# Reading the interface between a minibinder and a four-helix bundle

The target is a four-helix bundle protein from the Patescibacteria group, and the sequence shown may be just one domain of it.

Target sequence: MKNYDIHERIFNFIVRVIEFSDKLPKTYTNLIILNQITRSVTSMGANDQEADGALTKKDFIHGFTLVRKEGKETVFWLRLIGKISLKQSKELEDLIKEGGEIVAIVSTIIKNTSKNNKLSK

The binder is a 64-residue miniprotein that meets it with two helices.

Starting design: MSPRERELTRQADEALDRLNRLKDQIWDLAGEAGKDEVKLGRLFAQAQAAMDRWTELLNMIGAL

Backbone model:
């Protein structure tokens, strides 16, 4: 998966997070965290679709603001899984990195669109 | 910024601050040996409520 747009990266990230989550032991604490991860990562997808279909720059910024919010939450919960798990995982490290990159890209999109929103006709 | 948008933004900032404080508590508690899972579960529930409130406020702002 290379040279895809941000929407494709978000979709692939969501699928990877869900697949990773399915592999985790179903301890009490893991189940609580998995519930949070599932809610946040699927909300990223929904808000990405809302941003992609937005009719105004205001609605576009709003959708990506929610993508950024849910992306940060997903990364936090993934990091928490890593903190409480004794099992090292390259997949987890890769997901945390990809999530952080997506948040950074979306943050830049919001910043750049916000500047243009003041100047758009 | 309208008075309504300004008030909603203030409330969203408060919800975010509460969420961040809860996340810090969750992070610290989850890392303790012999962690108190009952307290941890309560913190997760409070964090979910703070997230829901924050999302609700952001949606209200977006609808202005």

The site lies across the target's helices. It includes a hydrophobic patch (I32, I33, F76, W77, L80 and I84) bordered by Y28, T29, R79 and K83. A more polar middle holds Q36, R39, K69, E70 and E73, and the surface continues past L66 to H62, D59 and K58.

Nothing here is measured in a lab: both the structures and the effect of each substitution are computed. Each round makes a substitution in the parent, the best design so far, and is judged against it.

## Round 1: G62N

Could G62N, near the end of the binder's second helix, cost it some of its predicted grip on the target?

Prediction: No, the grip tightens. Glycine only grazes target K58, D59 and H62. Asparagine rests against K58 and H62, hydrogen-bonds to D59 and makes a backbone hydrogen bond with K58. The gain probably comes from giving this polar patch a side chain to engage. G62N is carried forward.

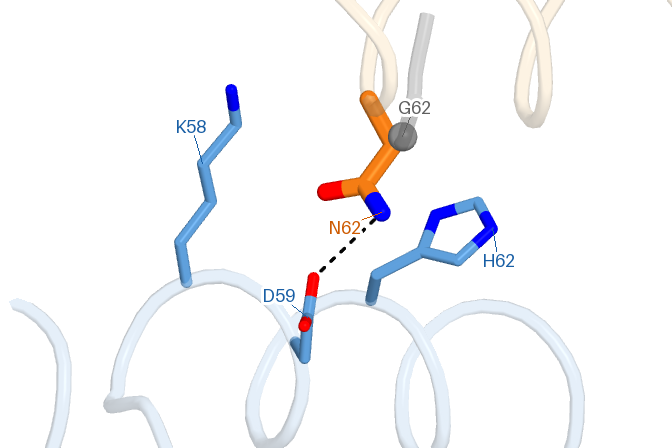
G62N is shown with the old residue in gray, the new side chain in orange and target K58, D59 and H62 in blue. In every panel, a dashed line is a polar contact in that particular model; a bond that most other predictions lack is treated as absent in the text.

## Round 2: I26M

Is the binder expected to bind better with I26M, in its first helix?

Prediction: No, worse. Both side chains lie against target W77. New contacts appear elsewhere, including binder A30 with target K83, but binder W27 loses target F76. Flexible methionine may fit the hydrophobic patch less well than a branched side chain, though the contacts do not settle the cause. The parent keeps I26.

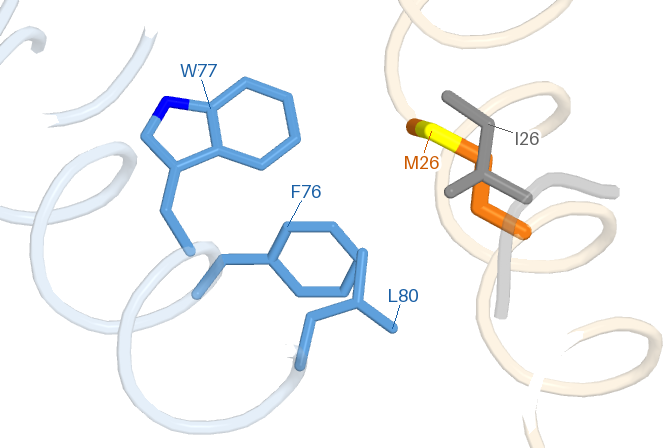
I26M is shown beside target F76, W77 and L80.

## Round 3: M51H

Which direction does modelled binding move with M51H, midway along the binder's second helix?

Prediction: Upward. Methionine leans on target E73. Histidine keeps that contact, also meets target K69, and hydrogen-bonds to both K69 and E70. A polar side chain appears to suit this charged stretch better than a greasy one. M51H joins G62N in the parent.

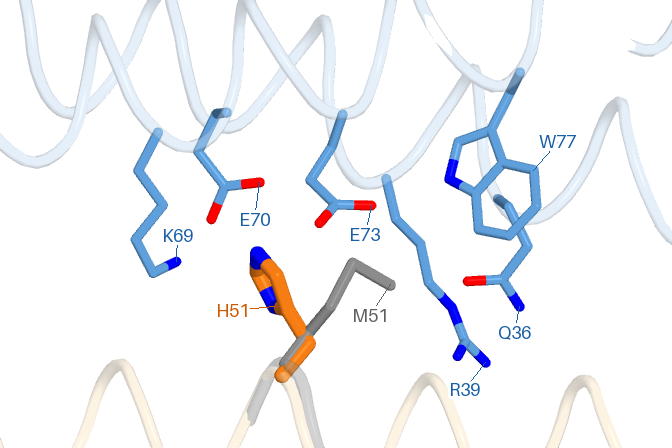
M51H is shown among target Q36, R39, K69, E70, E73 and W77.

## Round 4: N59R

Could N59R, in the second helix, cost the binder some of its modelled grip?

Prediction: Yes, the grip loosens. Asparagine hydrogen-bonds to target H62, which arginine merely brushes. Binder H51 and T55 also lose their hydrogen bonds to target K69, and added packing from the first helix does not make up the difference. Arginine is probably too long to place its polar end where asparagine does. N59 stays.

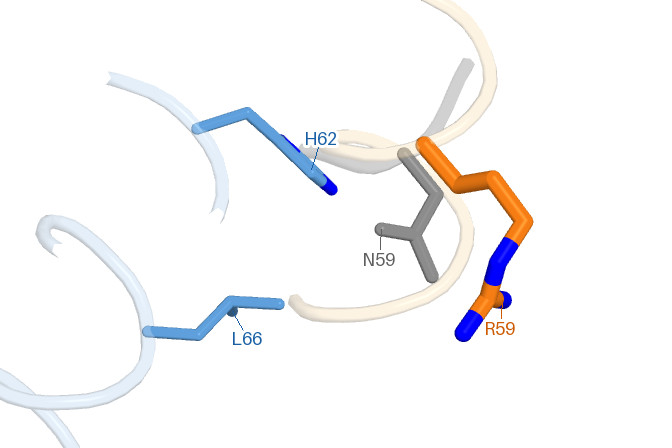
N59R is shown near target H62 and L66.

## Round 5: W27E

Is the binder predicted to bind better with W27E, in its first helix?

Prediction: No, worse. Tryptophan spreads across target F76, R79, L80 and K83. Glutamate forms a salt bridge with K83 and still touches L80, but gives up F76 and R79. A broad ring can cover both hydrophobic residues and the carbon stems of charged ones, which seems to be worth more here than the charge pair. W27 is retained.

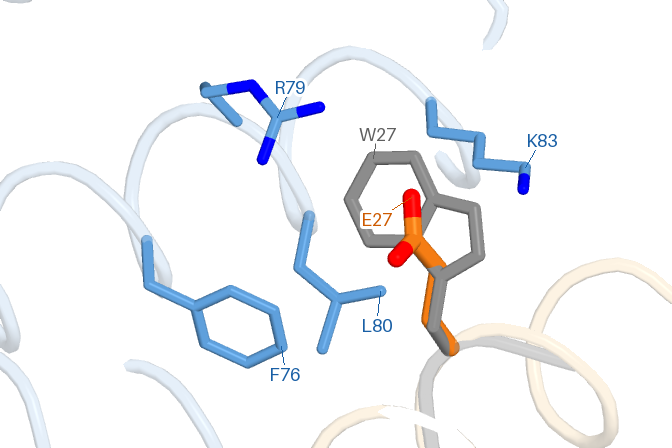
W27E is shown with target F76, R79, L80 and K83.

## Round 6: K23L

Which way does computed binding move with K23L, in the binder's first helix?

Prediction: Downward, and by a long way. Lysine lies along target E73 and F76 and forms a salt bridge with E73. Leucine contacts target F76 and W77 but has no charge to offer. Although binder H51 picks up a hydrogen bond to E73, the missing salt bridge is the likely cause of the drop. The parent keeps K23.

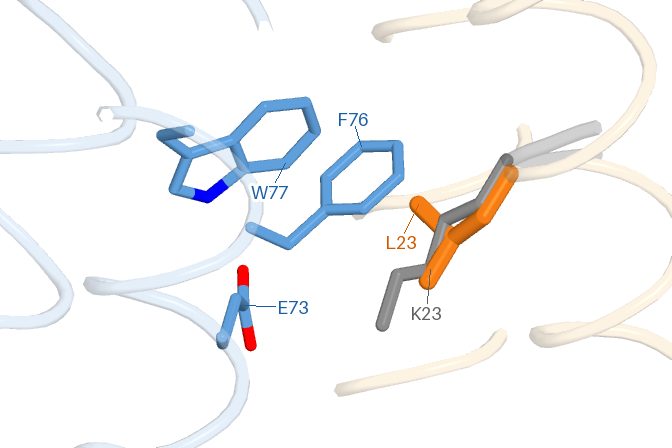
K23L is shown beside target E73, F76 and W77.

## Round 7: N62Y

Could N62Y, near the binder's C terminus, weaken its predicted grip?

Prediction: No, the grip stays about as before. Tyrosine reproduces asparagine's hydrogen bonds to target K58 and D59 and its contact with target H62. The ring also presses against D59, with no evident benefit. The position appears to have room for a much larger side chain, but N62 stays.

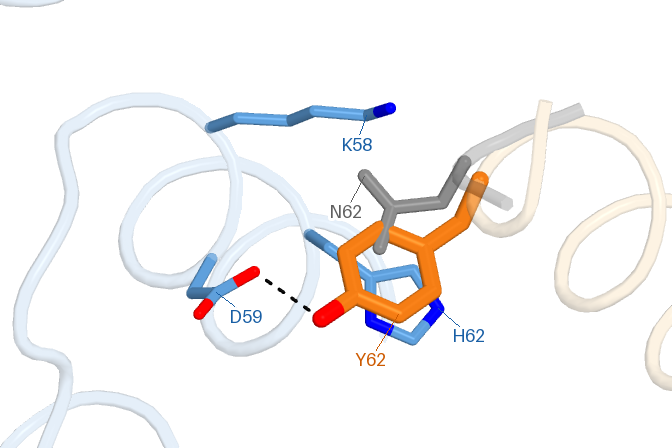
N62Y is shown with target K58, D59 and H62.

## Round 8: F44I

Is the binder expected to bind better with F44I, in its second helix?

Prediction: Yes, better. Phenylalanine touches target I32, I33, Q36 and W77, and isoleucine keeps all but I33. Nearby, binder I26 shifts from target W77 to L80, while binder W27 loses target F76. The smaller side chain may let the helices settle more comfortably on the hydrophobic patch, but the contacts alone do not explain the gain. F44I joins G62N and M51H in the parent.

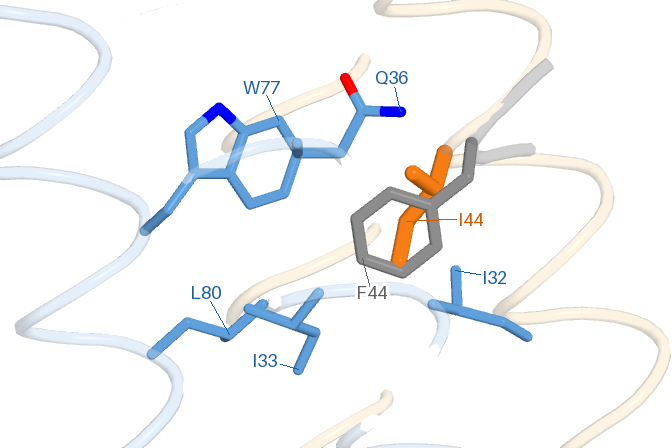
F44I is shown among target I32, I33, Q36, W77 and L80.

## Round 9: L19E

Which direction does predicted binding move with L19E, in the binder's first helix?

Prediction: Nowhere; it stays roughly flat. Leucine hardly reaches target E73. Glutamate gains a salt bridge with target K69 but brings its negative charge close to E73, and binder Q48 and T55 lose hydrogen bonds to the target. These gains and losses plausibly cancel. L19 remains.

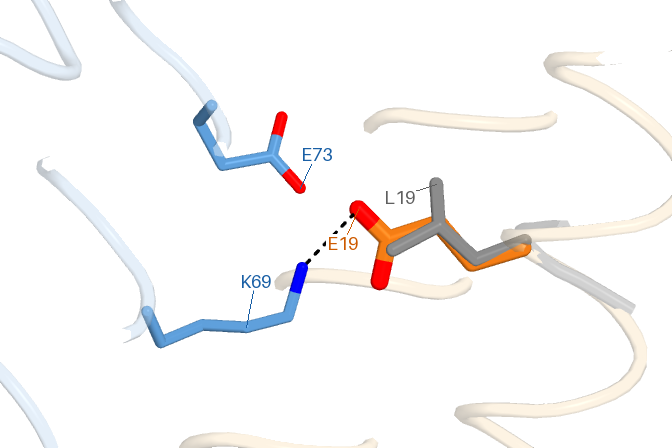
L19E is shown near target K69 and E73.

## Round 10: N62H

Could N62H, late in the second helix, cost the binder some of its computed grip?

Prediction: No, the grip is much the same. Like asparagine, the new histidine hydrogen-bonds to target D59, makes the backbone bond with target K58 and touches the target's own H62. Asparagine, tyrosine and histidine all share these contacts, which suggests that making them matters more than side-chain size. The parent keeps N62.

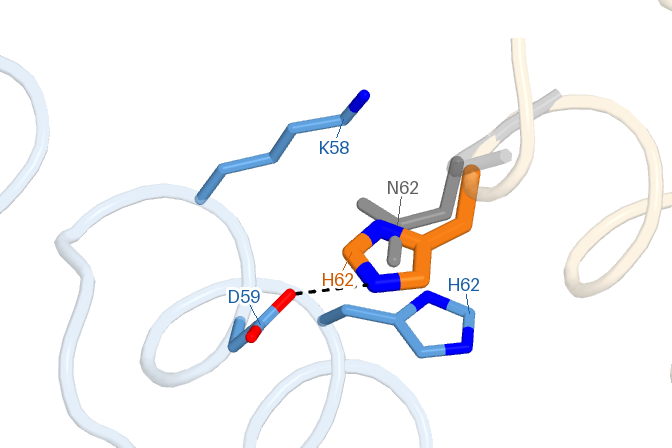
Binder substitution N62H is shown beside target K58, D59 and H62.

## Round 11: I26V

Is the binder predicted to bind better with I26V, in its first helix?

Prediction: No, about the same. In this parent, isoleucine contacts target F76 and L80, while valine, one carbon smaller, reaches only L80. Both branch close to the backbone, which may be why valine is tolerated where methionine is not, although those two are tested in different parents. I26 stays.

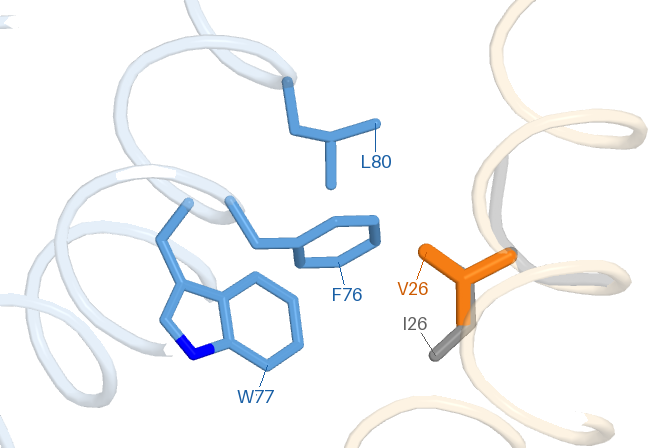
I26V is shown with target F76, W77 and L80.

## Round 12: L19H

Which way does modelled binding move with L19H, in the binder's first helix?

Prediction: Neither way; it stays about level. Where leucine only skims target E73, histidine sits against it and hydrogen-bonds to both E73 and K69. However, binder T55 and L58 lose their hold on target K69. The new bonds seem to replace existing interactions more than add to them. L19 is kept.

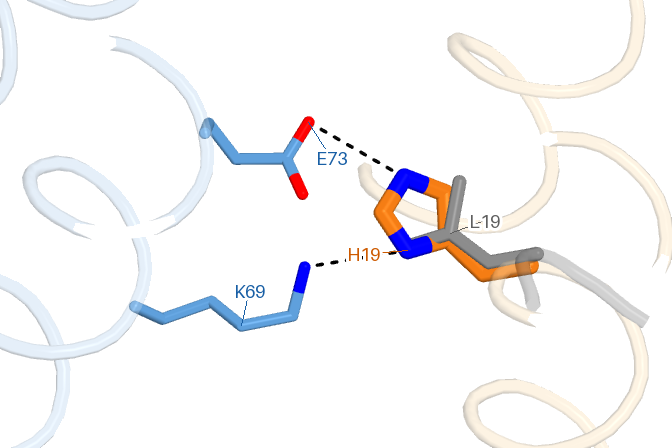
L19H is shown beside target K69 and E73.

## Round 13: L58I

Could L58I, in the second helix, loosen the binder's predicted grip?

Prediction: No, the grip holds about as before. Leucine nestles against target L66 and K69, whereas isoleucine makes only glancing contact with target H62 and L66. Binder H51 and T55 also lose their hydrogen bonds to K69. Binder W54 now reaches L66 and may compensate, but the contacts do not fully explain why the losses cost so little. L58 remains.

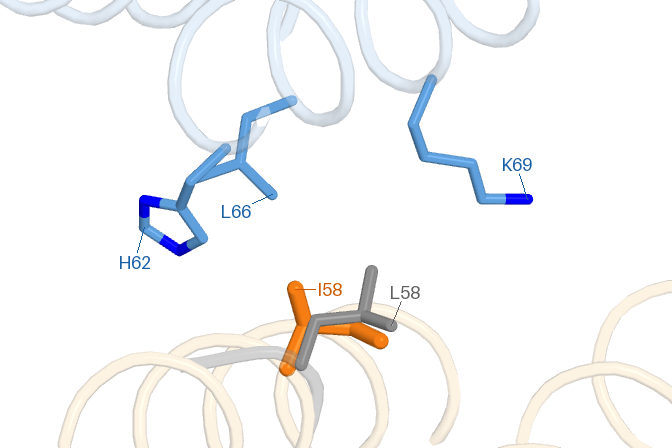
L58I is shown near target H62, L66 and K69.

## Round 14: I61L

Is the binder expected to bind better with I61L, toward the end of its second helix?

Prediction: No, about the same. Neither isoleucine nor leucine makes a lasting contact with the target here, so exchanging these similar hydrophobic residues probably leaves the interface undisturbed. The parent keeps I61.

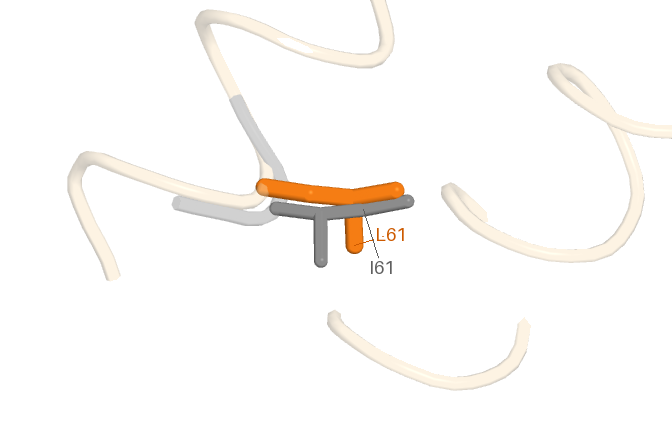
I61L is shown on the binder, with no target residue close enough to be drawn.

## Round 15: K35V

Which direction does computed binding move with K35V, in the loop between the binder's helices?

Prediction: Nowhere; it stays essentially flat. Lysine just brushes target I84, and valine has no consistent partner on the target. Neither the charge nor the length of this side chain seems to contribute much. K35 stays.

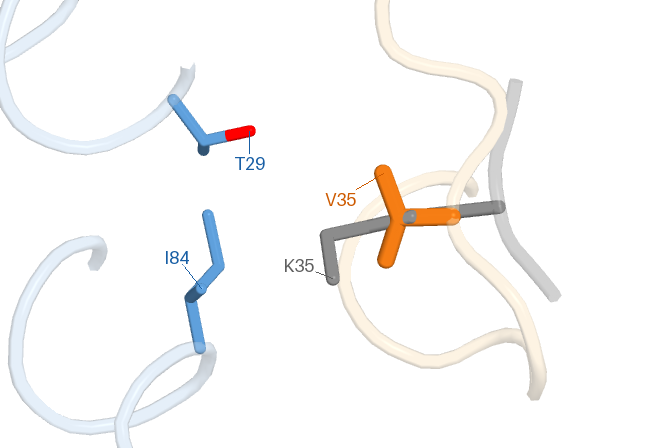
K35V is shown with target T29 and I84.

## Round 16: H51D

Could H51D, in the middle of the second helix, cost the binder some of its modelled grip?

Prediction: No, the grip stays much as it is. Histidine hydrogen-bonds to target K69 and E70. Aspartate instead forms salt bridges with target R39 and K69, but sits near the negative charges of E70 and E73, which may offset some of the attraction. Both residues find polar partners here, in different ways. H51 is retained.

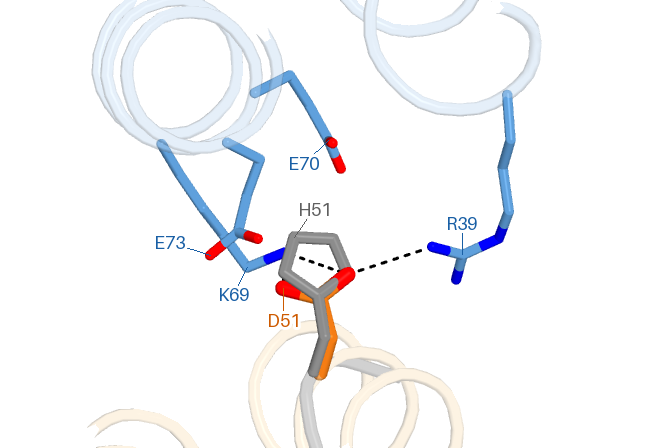
H51D is shown among target R39, K69, E70 and E73.

## Round 17: K23F

Is the binder predicted to bind better with K23F, in its first helix?

Prediction: No, worse. Lysine pairs its charge with target E73 and touches F76. Phenylalanine covers E73, F76 and W77 but cannot form the salt bridge. As with leucine at this position, extra hydrophobic contact appears unable to replace the charge pair. The parent keeps K23.

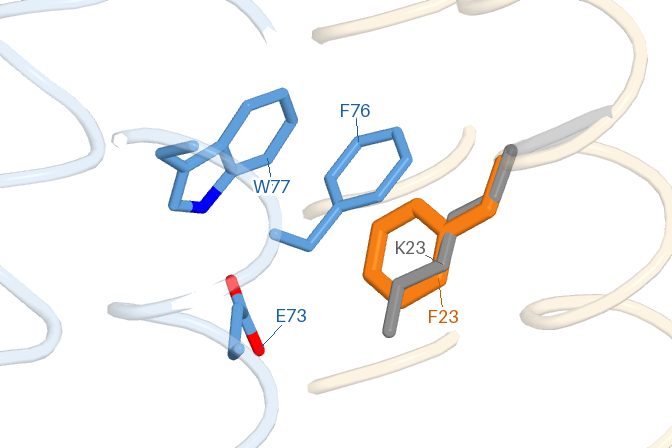
K23F is shown beside target E73, F76 and W77.

## Round 18: E37W

Which way does predicted binding move with E37W, at the start of the binder's second helix?

Prediction: Steeply downward. Glutamate lies against target Y28 and hydrogen-bonds to T29. Tryptophan touches target T29 and I84, but loses both the hydrogen bond and the Y28 contact. At the other end of the helix, binder N62 no longer rests against target K58. The bulky ring may both remove a polar anchor and nudge the helix out of place. E37 stays.

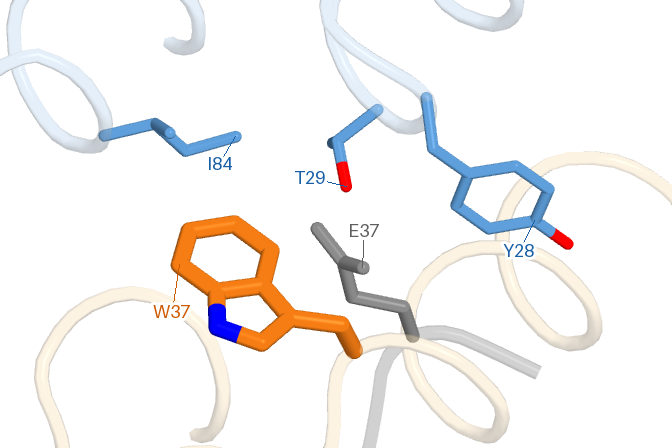
E37W is shown near target Y28, T29 and I84.

## The best design

The best design in the series carries F44I, M51H and G62N. It is predicted to bind far better than the starting design, and its interface is modelled with confidence.

Final sequence: MSPRERELTRQADEALDRLNRLKDQIWDLAGEAGKDEVKLGRLIAQAQAAHDRWTELLNMINAL

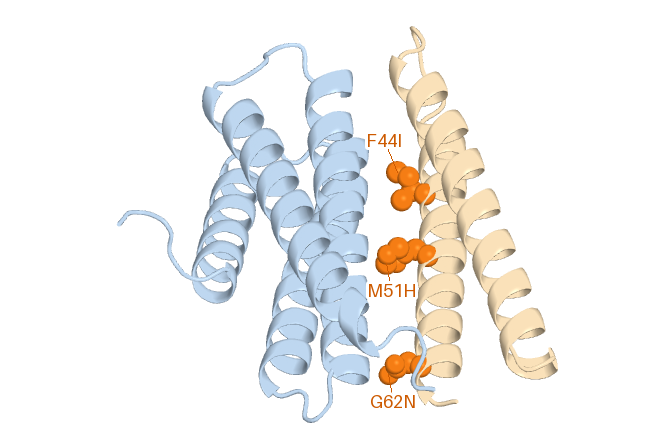
The whole final complex is shown with the target in pale blue, the binder in pale orange and the side chains that differ from the start as orange spheres.

## What this target wants from a binder

The predictions favor hydrophobic packing supported by well-placed polar contacts. Over the target's hydrophobic patch, they favor a broad tryptophan at binder position 27, isoleucine or valine at 26, and isoleucine over phenylalanine at 44.

The largest predicted losses come from replacing binder K23, which forms a salt bridge with target E73, and binder E37, which hydrogen-bonds to target T29. Binder position 51 does best with a polar residue that engages target K69, such as histidine or aspartate. Position 59 favors a short asparagine facing target H62, and position 62 favors a side chain that can hydrogen-bond to target D59, whether asparagine, tyrosine or histidine. Binder positions 19, 35, 58 and 61 tolerate the substitutions tried without a clear gain.

The predictions argue against hydrophobic replacements at binder position 23, tryptophan at 37, methionine at 26, glutamate at 27 and arginine at 59. Each of these gains some contact with the target and still lowers predicted binding, so a new contact has to be weighed against whatever it displaces.